# Single replacements in a nanobody designed against sodium/calcium exchanger regulatory protein 1-like 3

Target, from Pleocyemata: MVQFNGTYKMEKNENLEALLEVMEVGMIMRKIALMTKPKVEVKVDDDDTWTIITHGLRRTVTWKFSLGEEKEFTSLDGNKFKASFTLEGDKLIRHNNGGNEAQLDFVREFTDYGIIQHITHRPTGTKCTRTFKRV

Starting nanobody, numbered sequentially: QVKLQESGGGLVQPGGSLRLSCASSVPNFDTYIFGWYRQAPGKQRELVAGILDEENIHYADSVKGRFTISRDDAKNTVFLQMNSLTTEDTAVYYCNALLVDADDIRQYWGQGTQVTVSS

Predicted structure:
């Protein structure tokens, strides 16, 4: 049985450096980026409202939404973008509406262990996964 | 809407020094990793230094011991102190800001500042 509610700590990256390389991120910056270990909290209320809290290095951001709702979100760096989210089985899929200059697709797959975040770079098809452990 | 603006480039003789500055208007400056890249004519752009914080600073081998990257979070500014310059350091130098978090990967580039090392 998969539960969405929980606290999830980033445990490992697979192929993230290759994804950053196709985005023209230099090796030193890629190695520094691999040292960051964000934490994510997920809550789904009785009315199916989602709350996702992302704890970055020095700042925290909170997203609150209903599935299928197009809404404006604020990213960790303070920039704003529009998106909606859908749920396909145990996979939470983000659908950006503009503001995706990096052309990245994000899918969060909920498992008994935690979250497998799937990231795809559209122009090259390069994929990576970031595994978060339920704590 | 310029997010990063470099300054401090110019002409210098071999063995000389320059200090580059990168003024940033990125939101939440402290969430970013910053880097200095350079591009010489006819060559690909290369990273020379990166900084997250005072414990996470890294340099390319070609500049190690000669260049020092630093950041001043109160002034939203990144610096590159370049000492013992050689003609091989001639390039356009670019400031870069990188965010990698659970929800986004974002990158900004400055427009560059020319550094010329010649006799």
């Amino acid at each position: 049985m998969v539960q969405f509610n929980g606290t999830y700590k980033m445990e490992k990256n697979e192929n993230l450096e290759a994804l950053l390389e196709v985005m023209e991120v230099g090796m030193i910056m890629r190695k520094i980026a691999l040292m960051t270990k964000p934490k994510v909290e997920v809550k789904v209320d009785d009315d199916d409202t989602w709350t996702i809290i992302t704890h970055g290095l020095r700042r925290t951001v909170t997203w609150k939404f209903s599935l299928g709702e197009e809404k404006e979100f604020t990213s960790l760096d303070g920039n704003k973008f529009k998106a909606s989210f859908t749920l396909e089985g145990d996979k939470l899929i983000r659908h950006n509406n503009g503001g995706n200059e990096a052309q990245l697709d994000f899918v969060r797959e909920f498992t008994d262990y935690g979250i497998i975040q799937h990231i795809t770079h559209r122009p090259t098809g390069t994929k990576c996964t970031r595994t978060f452990k339920r704590v | 809407q310029v997010k990063l603006q470099e300054s401090g480039g110019g002409l210098v003789q071999p063995g000389g020094s320059l200090r580059l500055s990168c003024a940033s208007s990125v939101p939440n400056f402290d969430t970013y990793i910053f880097g200095w890249y350079r591009q010489a004519p006819g060559k690909q752009r290369e990273l020379v230094a990166g900084i997250l914080d005072e414990e996470n600073i890294h340099y390319a081998d070609s500049v190690k011991g000669r260049f020092t990257i630093s950041r001043d979070d109160a002034k939203n500014t990144v610096f590159l102190q370049m000492n013992s310059l050689t003609t091989e350091d001639t390039a356009v130098y670019y400031c870069n800001a990188l965010l990698v978090d659970a929800d986004d990967i974002r990158q900004y580039w400055g427009q560059g500042t020319q550094v010329t090392v010649s006799s």

All structures and binding effects described here were computed, and none was measured.

## 1. I105D

Binder I105, in CDR3, lay against target L20, M23 and L104. With I105D in place, the binder was predicted to underperform the parent sequence by a wide margin. The aspartate formed a salt bridge with target R130 but lost L20 and M23, while binder D104 came close to the like-charged target D77. Placing a carboxylate among nonpolar side chains probably cost more than the salt bridge returned.

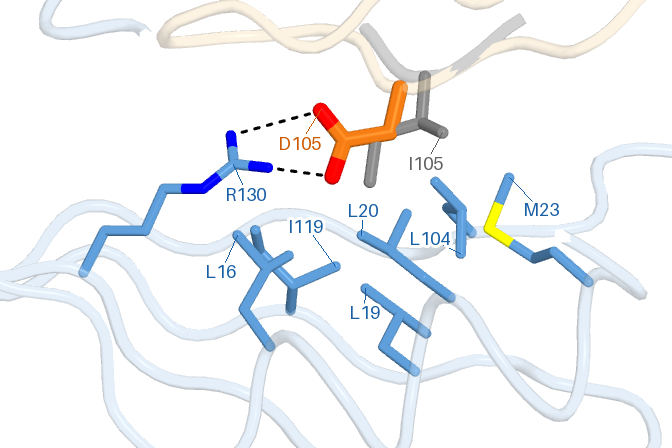
I105D near target L20, M23, L104 and R130, with the old side chain gray, the new one orange and target residues blue. Each close-up shows one of several predicted models, with close polar atoms joined by dashes; the description keeps to bonds found in a majority of the models.

## 2. N28Y

In CDR1, binder N28 touched target R59 and D77 and hydrogen-bonded to the backbone of L76 and D77. Binding of the N28Y variant was expected to stay roughly level with the parent sequence. Tyrosine gave up the hydrogen bonds but reached target G78, so added packing may have offset their loss.

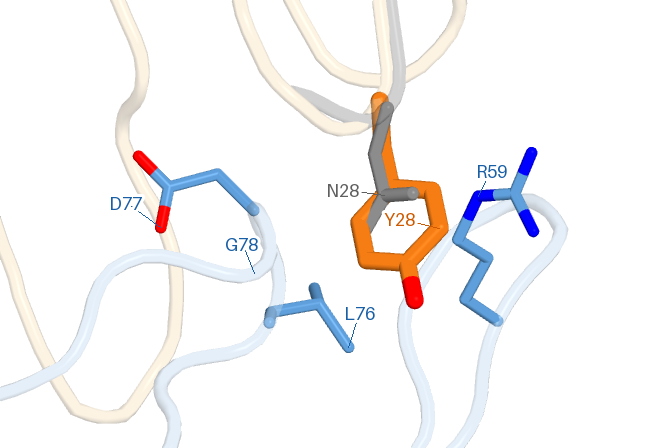
N28Y beside target R59, L76, D77 and G78.

## 3. Q107R

Binder Q107, in CDR3, hydrogen-bonded to the backbone of target M23. The computed outcome for Q107R was a loss relative to the parent sequence. Arginine kept that bond and also packed against M23, so the contacts did not explain the decline.

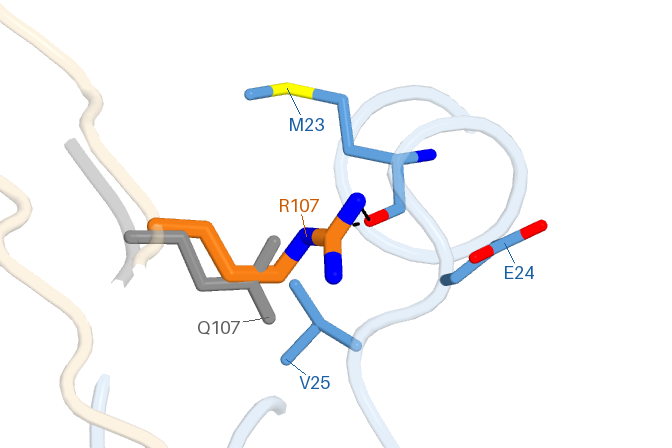
Q107R beside target M23, E24 and V25.

## 4. D103E

Binder D103, in CDR3, rested against target T54 and W63, hydrogen-bonded to T54 and, through a backbone bond, to R94, and formed a salt bridge with R108. Under D103E, the modelled interface became neither appreciably stronger nor weaker. Glutamate preserved all these interactions, suggesting room for a longer acid, although binder I105 lost contact with target L20.

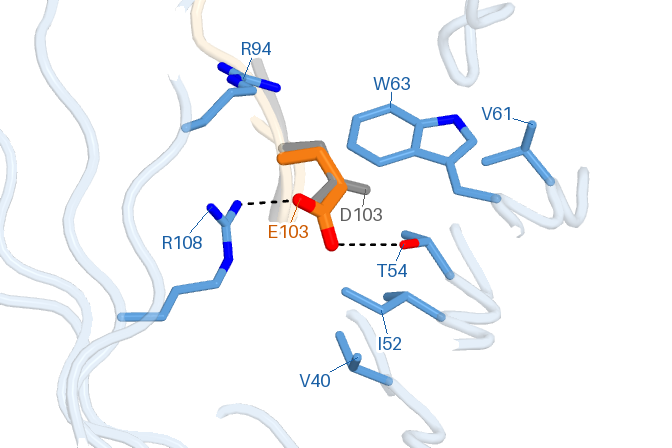
D103E among target T54, W63, R94 and R108.

## 5. L52P

Binder L52, in CDR2, packed against target I32 and L57. L52P was predicted to impair binding. Proline retained only I32, and binder I33 and L47 lost target A33 and G26, respectively. Its shorter reach and constrained backbone probably loosened this nonpolar patch.

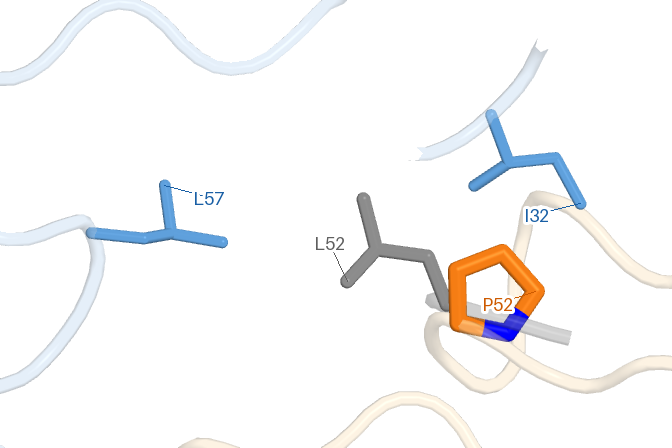
L52P with target I32 and L57.

## 6. D101M

Binder D101, in CDR3, touched target L76 and made a backbone hydrogen bond with R130. On making D101M, recognition of the target was expected to deteriorate. Methionine kept both interactions and added target T54, but binder L52 lost target L57 and binder I105 lost target L20. The longer side chain may have displaced the binder slightly.

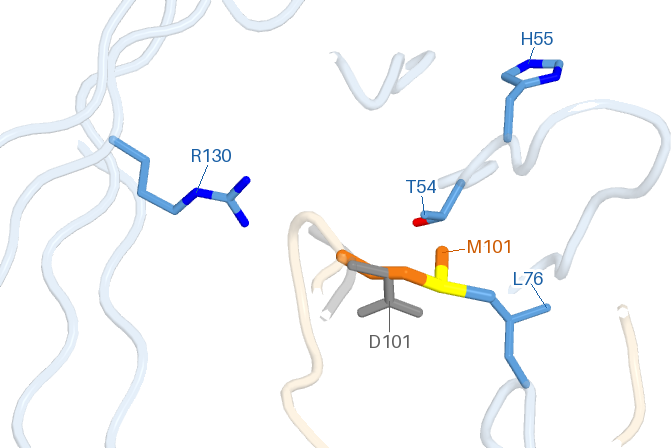
D101M near target T54, L76 and R130.

## 7. D101S

The next replacement put serine at the same position, where aspartate had contacted target L76 and R130. With D101S in place, the binder was predicted to outbind the parent sequence, and this variant became the new parent. Serine kept the backbone bond to R130 and released L76, while binder Y37 gained contact with target M29. The site seemed to suit a small side chain, perhaps also because the aspartate had formed no salt bridge to repay its desolvation.

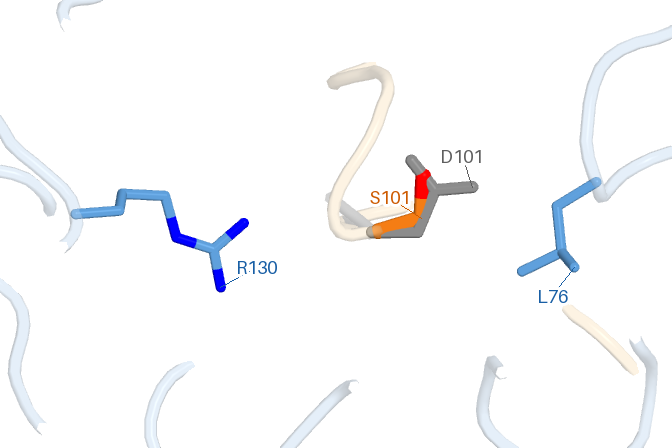
D101S near target L76 and R130.

## 8. G50Y

Binder G50, in CDR2, only grazed target I28, M29 and I32. Binding of the G50Y variant was expected to decrease relative to the parent sequence. Tyrosine packed against these helical residues, but binder Y37 lost its hydrogen bond to the backbone of target G26, and binder I33 lost target A33. The ring probably wedged the surfaces apart.

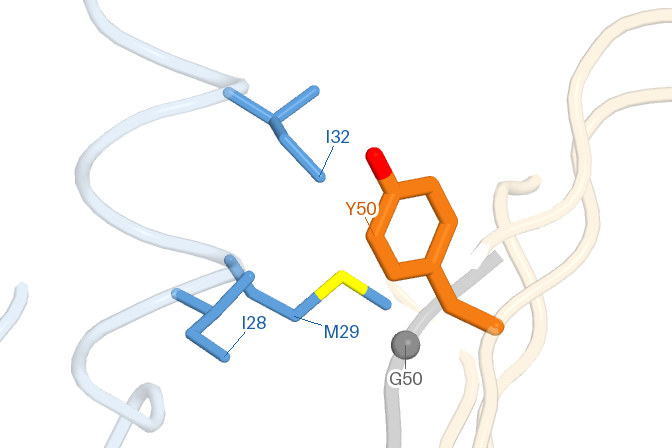
G50Y against target I28, M29 and I32.

## 9. I57T

Binder I57, in CDR2, had no persistent contact with the target. The computed outcome for I57T was essentially no change. Threonine also stayed clear of the target, which probably explained the indifference.

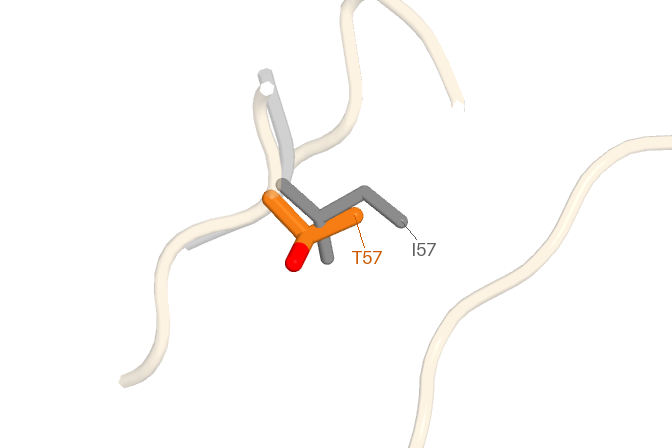
I57T, with no target residue close enough to be drawn.

## 10. T31D

In the parent sequence, binder T31 of CDR1 touched target R59, L76 and D77. Under T31D, the modelled interface became stronger, and the replacement was carried forward alongside D101S. Aspartate lay against target G56 and L76 and hydrogen-bonded to the backbone of L57. Neighboring binder D30 gained a salt bridge with target R58, while binder N28 let go of target D77. CDR1 apparently shifted toward a basic stretch better suited to its acidic residues.

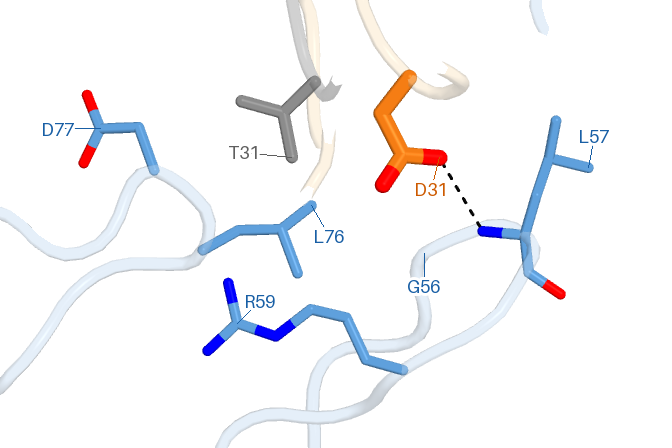
T31D among target G56, L57, R59, L76 and D77.

## 11. Q107R

Q107R was tested again, now in the T31D/D101S parent, where the glutamine still bonded to the backbone of target M23. It was predicted to have little effect on binding and was not retained. Arginine hydrogen-bonded to the backbone of target M23 and E24 and packed against E24 and V25. These additions may have offset the earlier penalty, suggesting that the effect depended on the surrounding sequence.

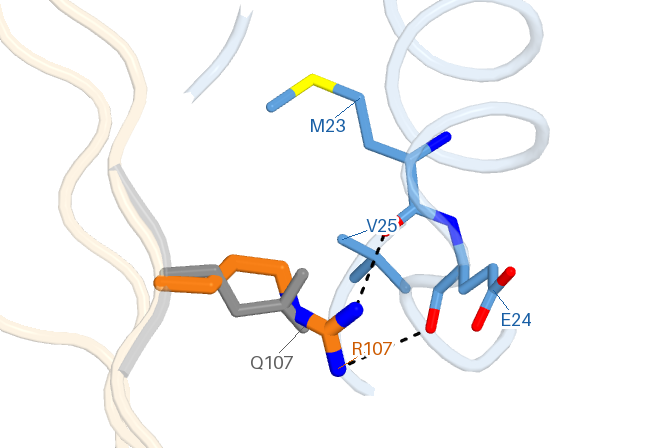
Q107R in the T31D/D101S parent, beside target M23, E24 and V25.

## 12. G35N

Binder G35, in CDR1, made only marginal contact with target M29. On making G35N, recognition of the target was expected to deteriorate sharply. Asparagine pressed against M29, while binder I33 lost that methionine and binder Y37 and L47 lost their packing against target G26. A polar side chain had probably intruded on space that the methionine needed.

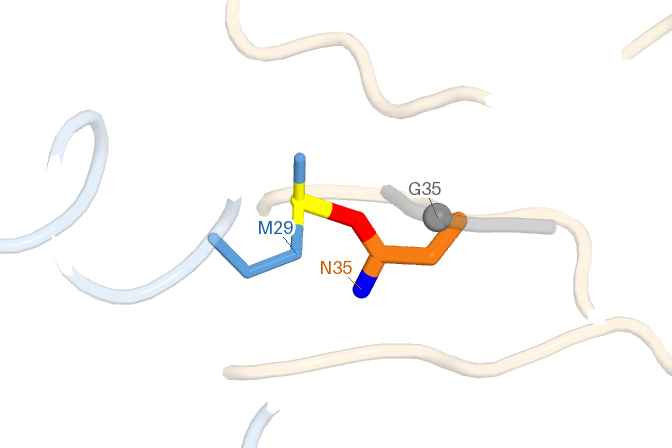
G35N beside target M29.

## 13. I33F

Binder I33, in CDR1, sat against target M29, I32 and A33. With I33F in place, the binder was predicted to fall far short of the parent sequence. Phenylalanine kept these partners and reached target T36, while binder D30 lost target L57. The ring may have been too bulky, but the contacts alone did not account for so large a loss.

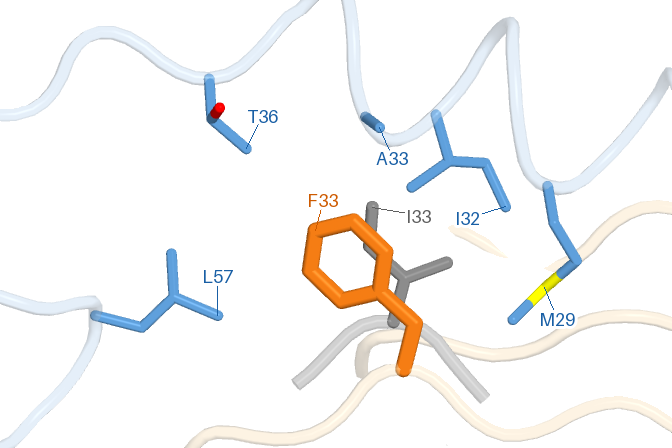
I33F against target M29, I32, A33 and T36.

## 14. D104S

Binder D104, in CDR3, lightly brushed target F106. Binding of the D104S variant was expected to remain about level with the parent sequence. Serine likewise made little contact. Binder D103 exchanged its bonds to target T54 and R108 for packing against S75 and a hydrogen bond to the L76 backbone, a trade that apparently balanced out.

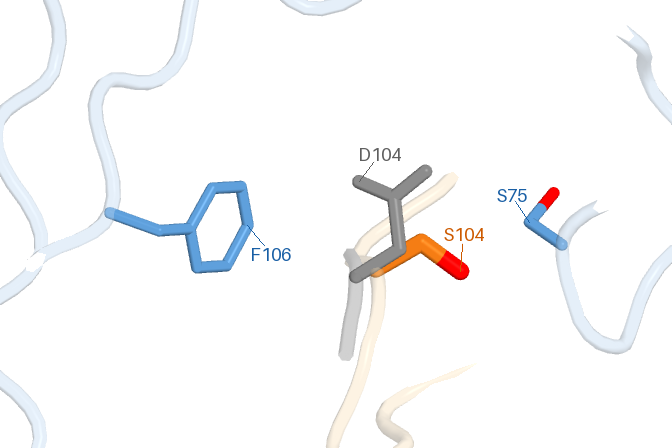
D104S near target S75 and F106.

## 15. H58G

Binder H58, in CDR2, packed against target I28 and I32. The computed outcome for H58G was a gain over the parent sequence, and the replacement was kept. Glycine scarcely reached either residue, but binder R45 gained a salt bridge with target E24, and binder Y37 shifted its packing from target G26 to M29. Removing the imidazole may have let the target helix settle against the framework.

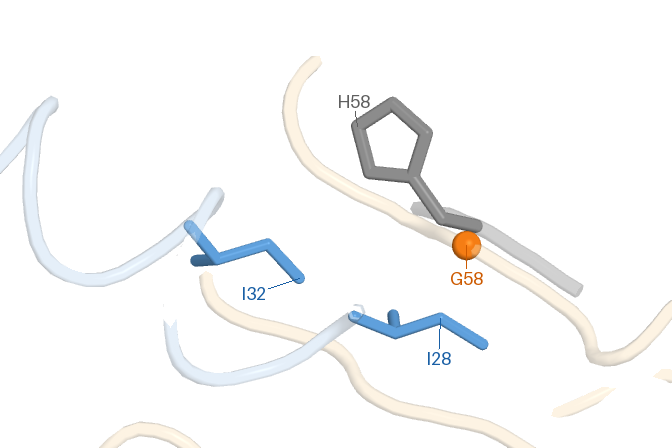
H58G beside target I28 and I32.

## The resulting design and the target's preferences

The best design, T31D/H58G/D101S, was predicted to bind far better than the starting nanobody, with a confidently modelled interface.

Final sequence: QVKLQESGGGLVQPGGSLRLSCASSVPNFDDYIFGWYRQAPGKQRELVAGILDEENIGYADSVKGRFTISRDDAKNTVFLQMNSLTTEDTAVYYCNALLVSADDIRQYWGQGTQVTVSS

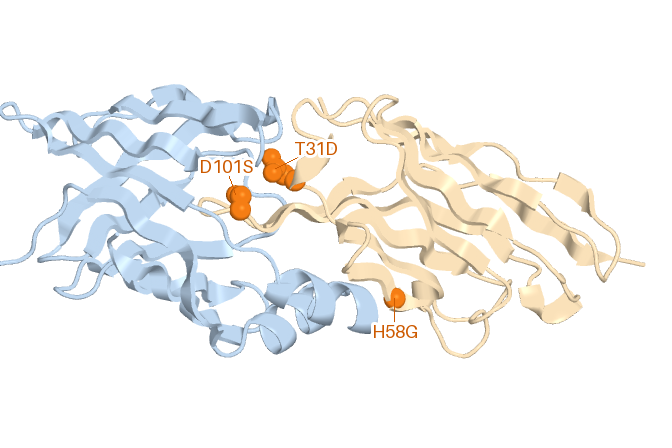
The final complex, with the target pale blue, the binder pale orange and the side chains at T31D, H58G and D101S as orange spheres.

Against the target helix bearing I28, M29, I32 and A33, the predictions favored aliphatic residues at binder positions 33 and 52 and glycine at 35, 50 and 58. Binder Y37, R45, L47 and L98 supported this face but were not varied.

In CDR3, the predictions favored nonpolar I105 against target M23 and L104, and a small serine at 101. Either acid served at binder position 103, facing target R108, although that salt bridge appeared replaceable. In CDR1, aspartate at 31 was preferred beside target G56 and L57, with binder D30 paired to target R58. Binder positions 28, 57 and 104 tolerated the replacements tried.

The changes to avoid were a charge at binder position 105, proline at 52, and added bulk at 33, 35, 50 or 101, while arginine at 107 offered no advantage. Extra contacts at the replaced residue often accompanied weaker predicted binding, so the models favored side chains that left their neighbors room to fit.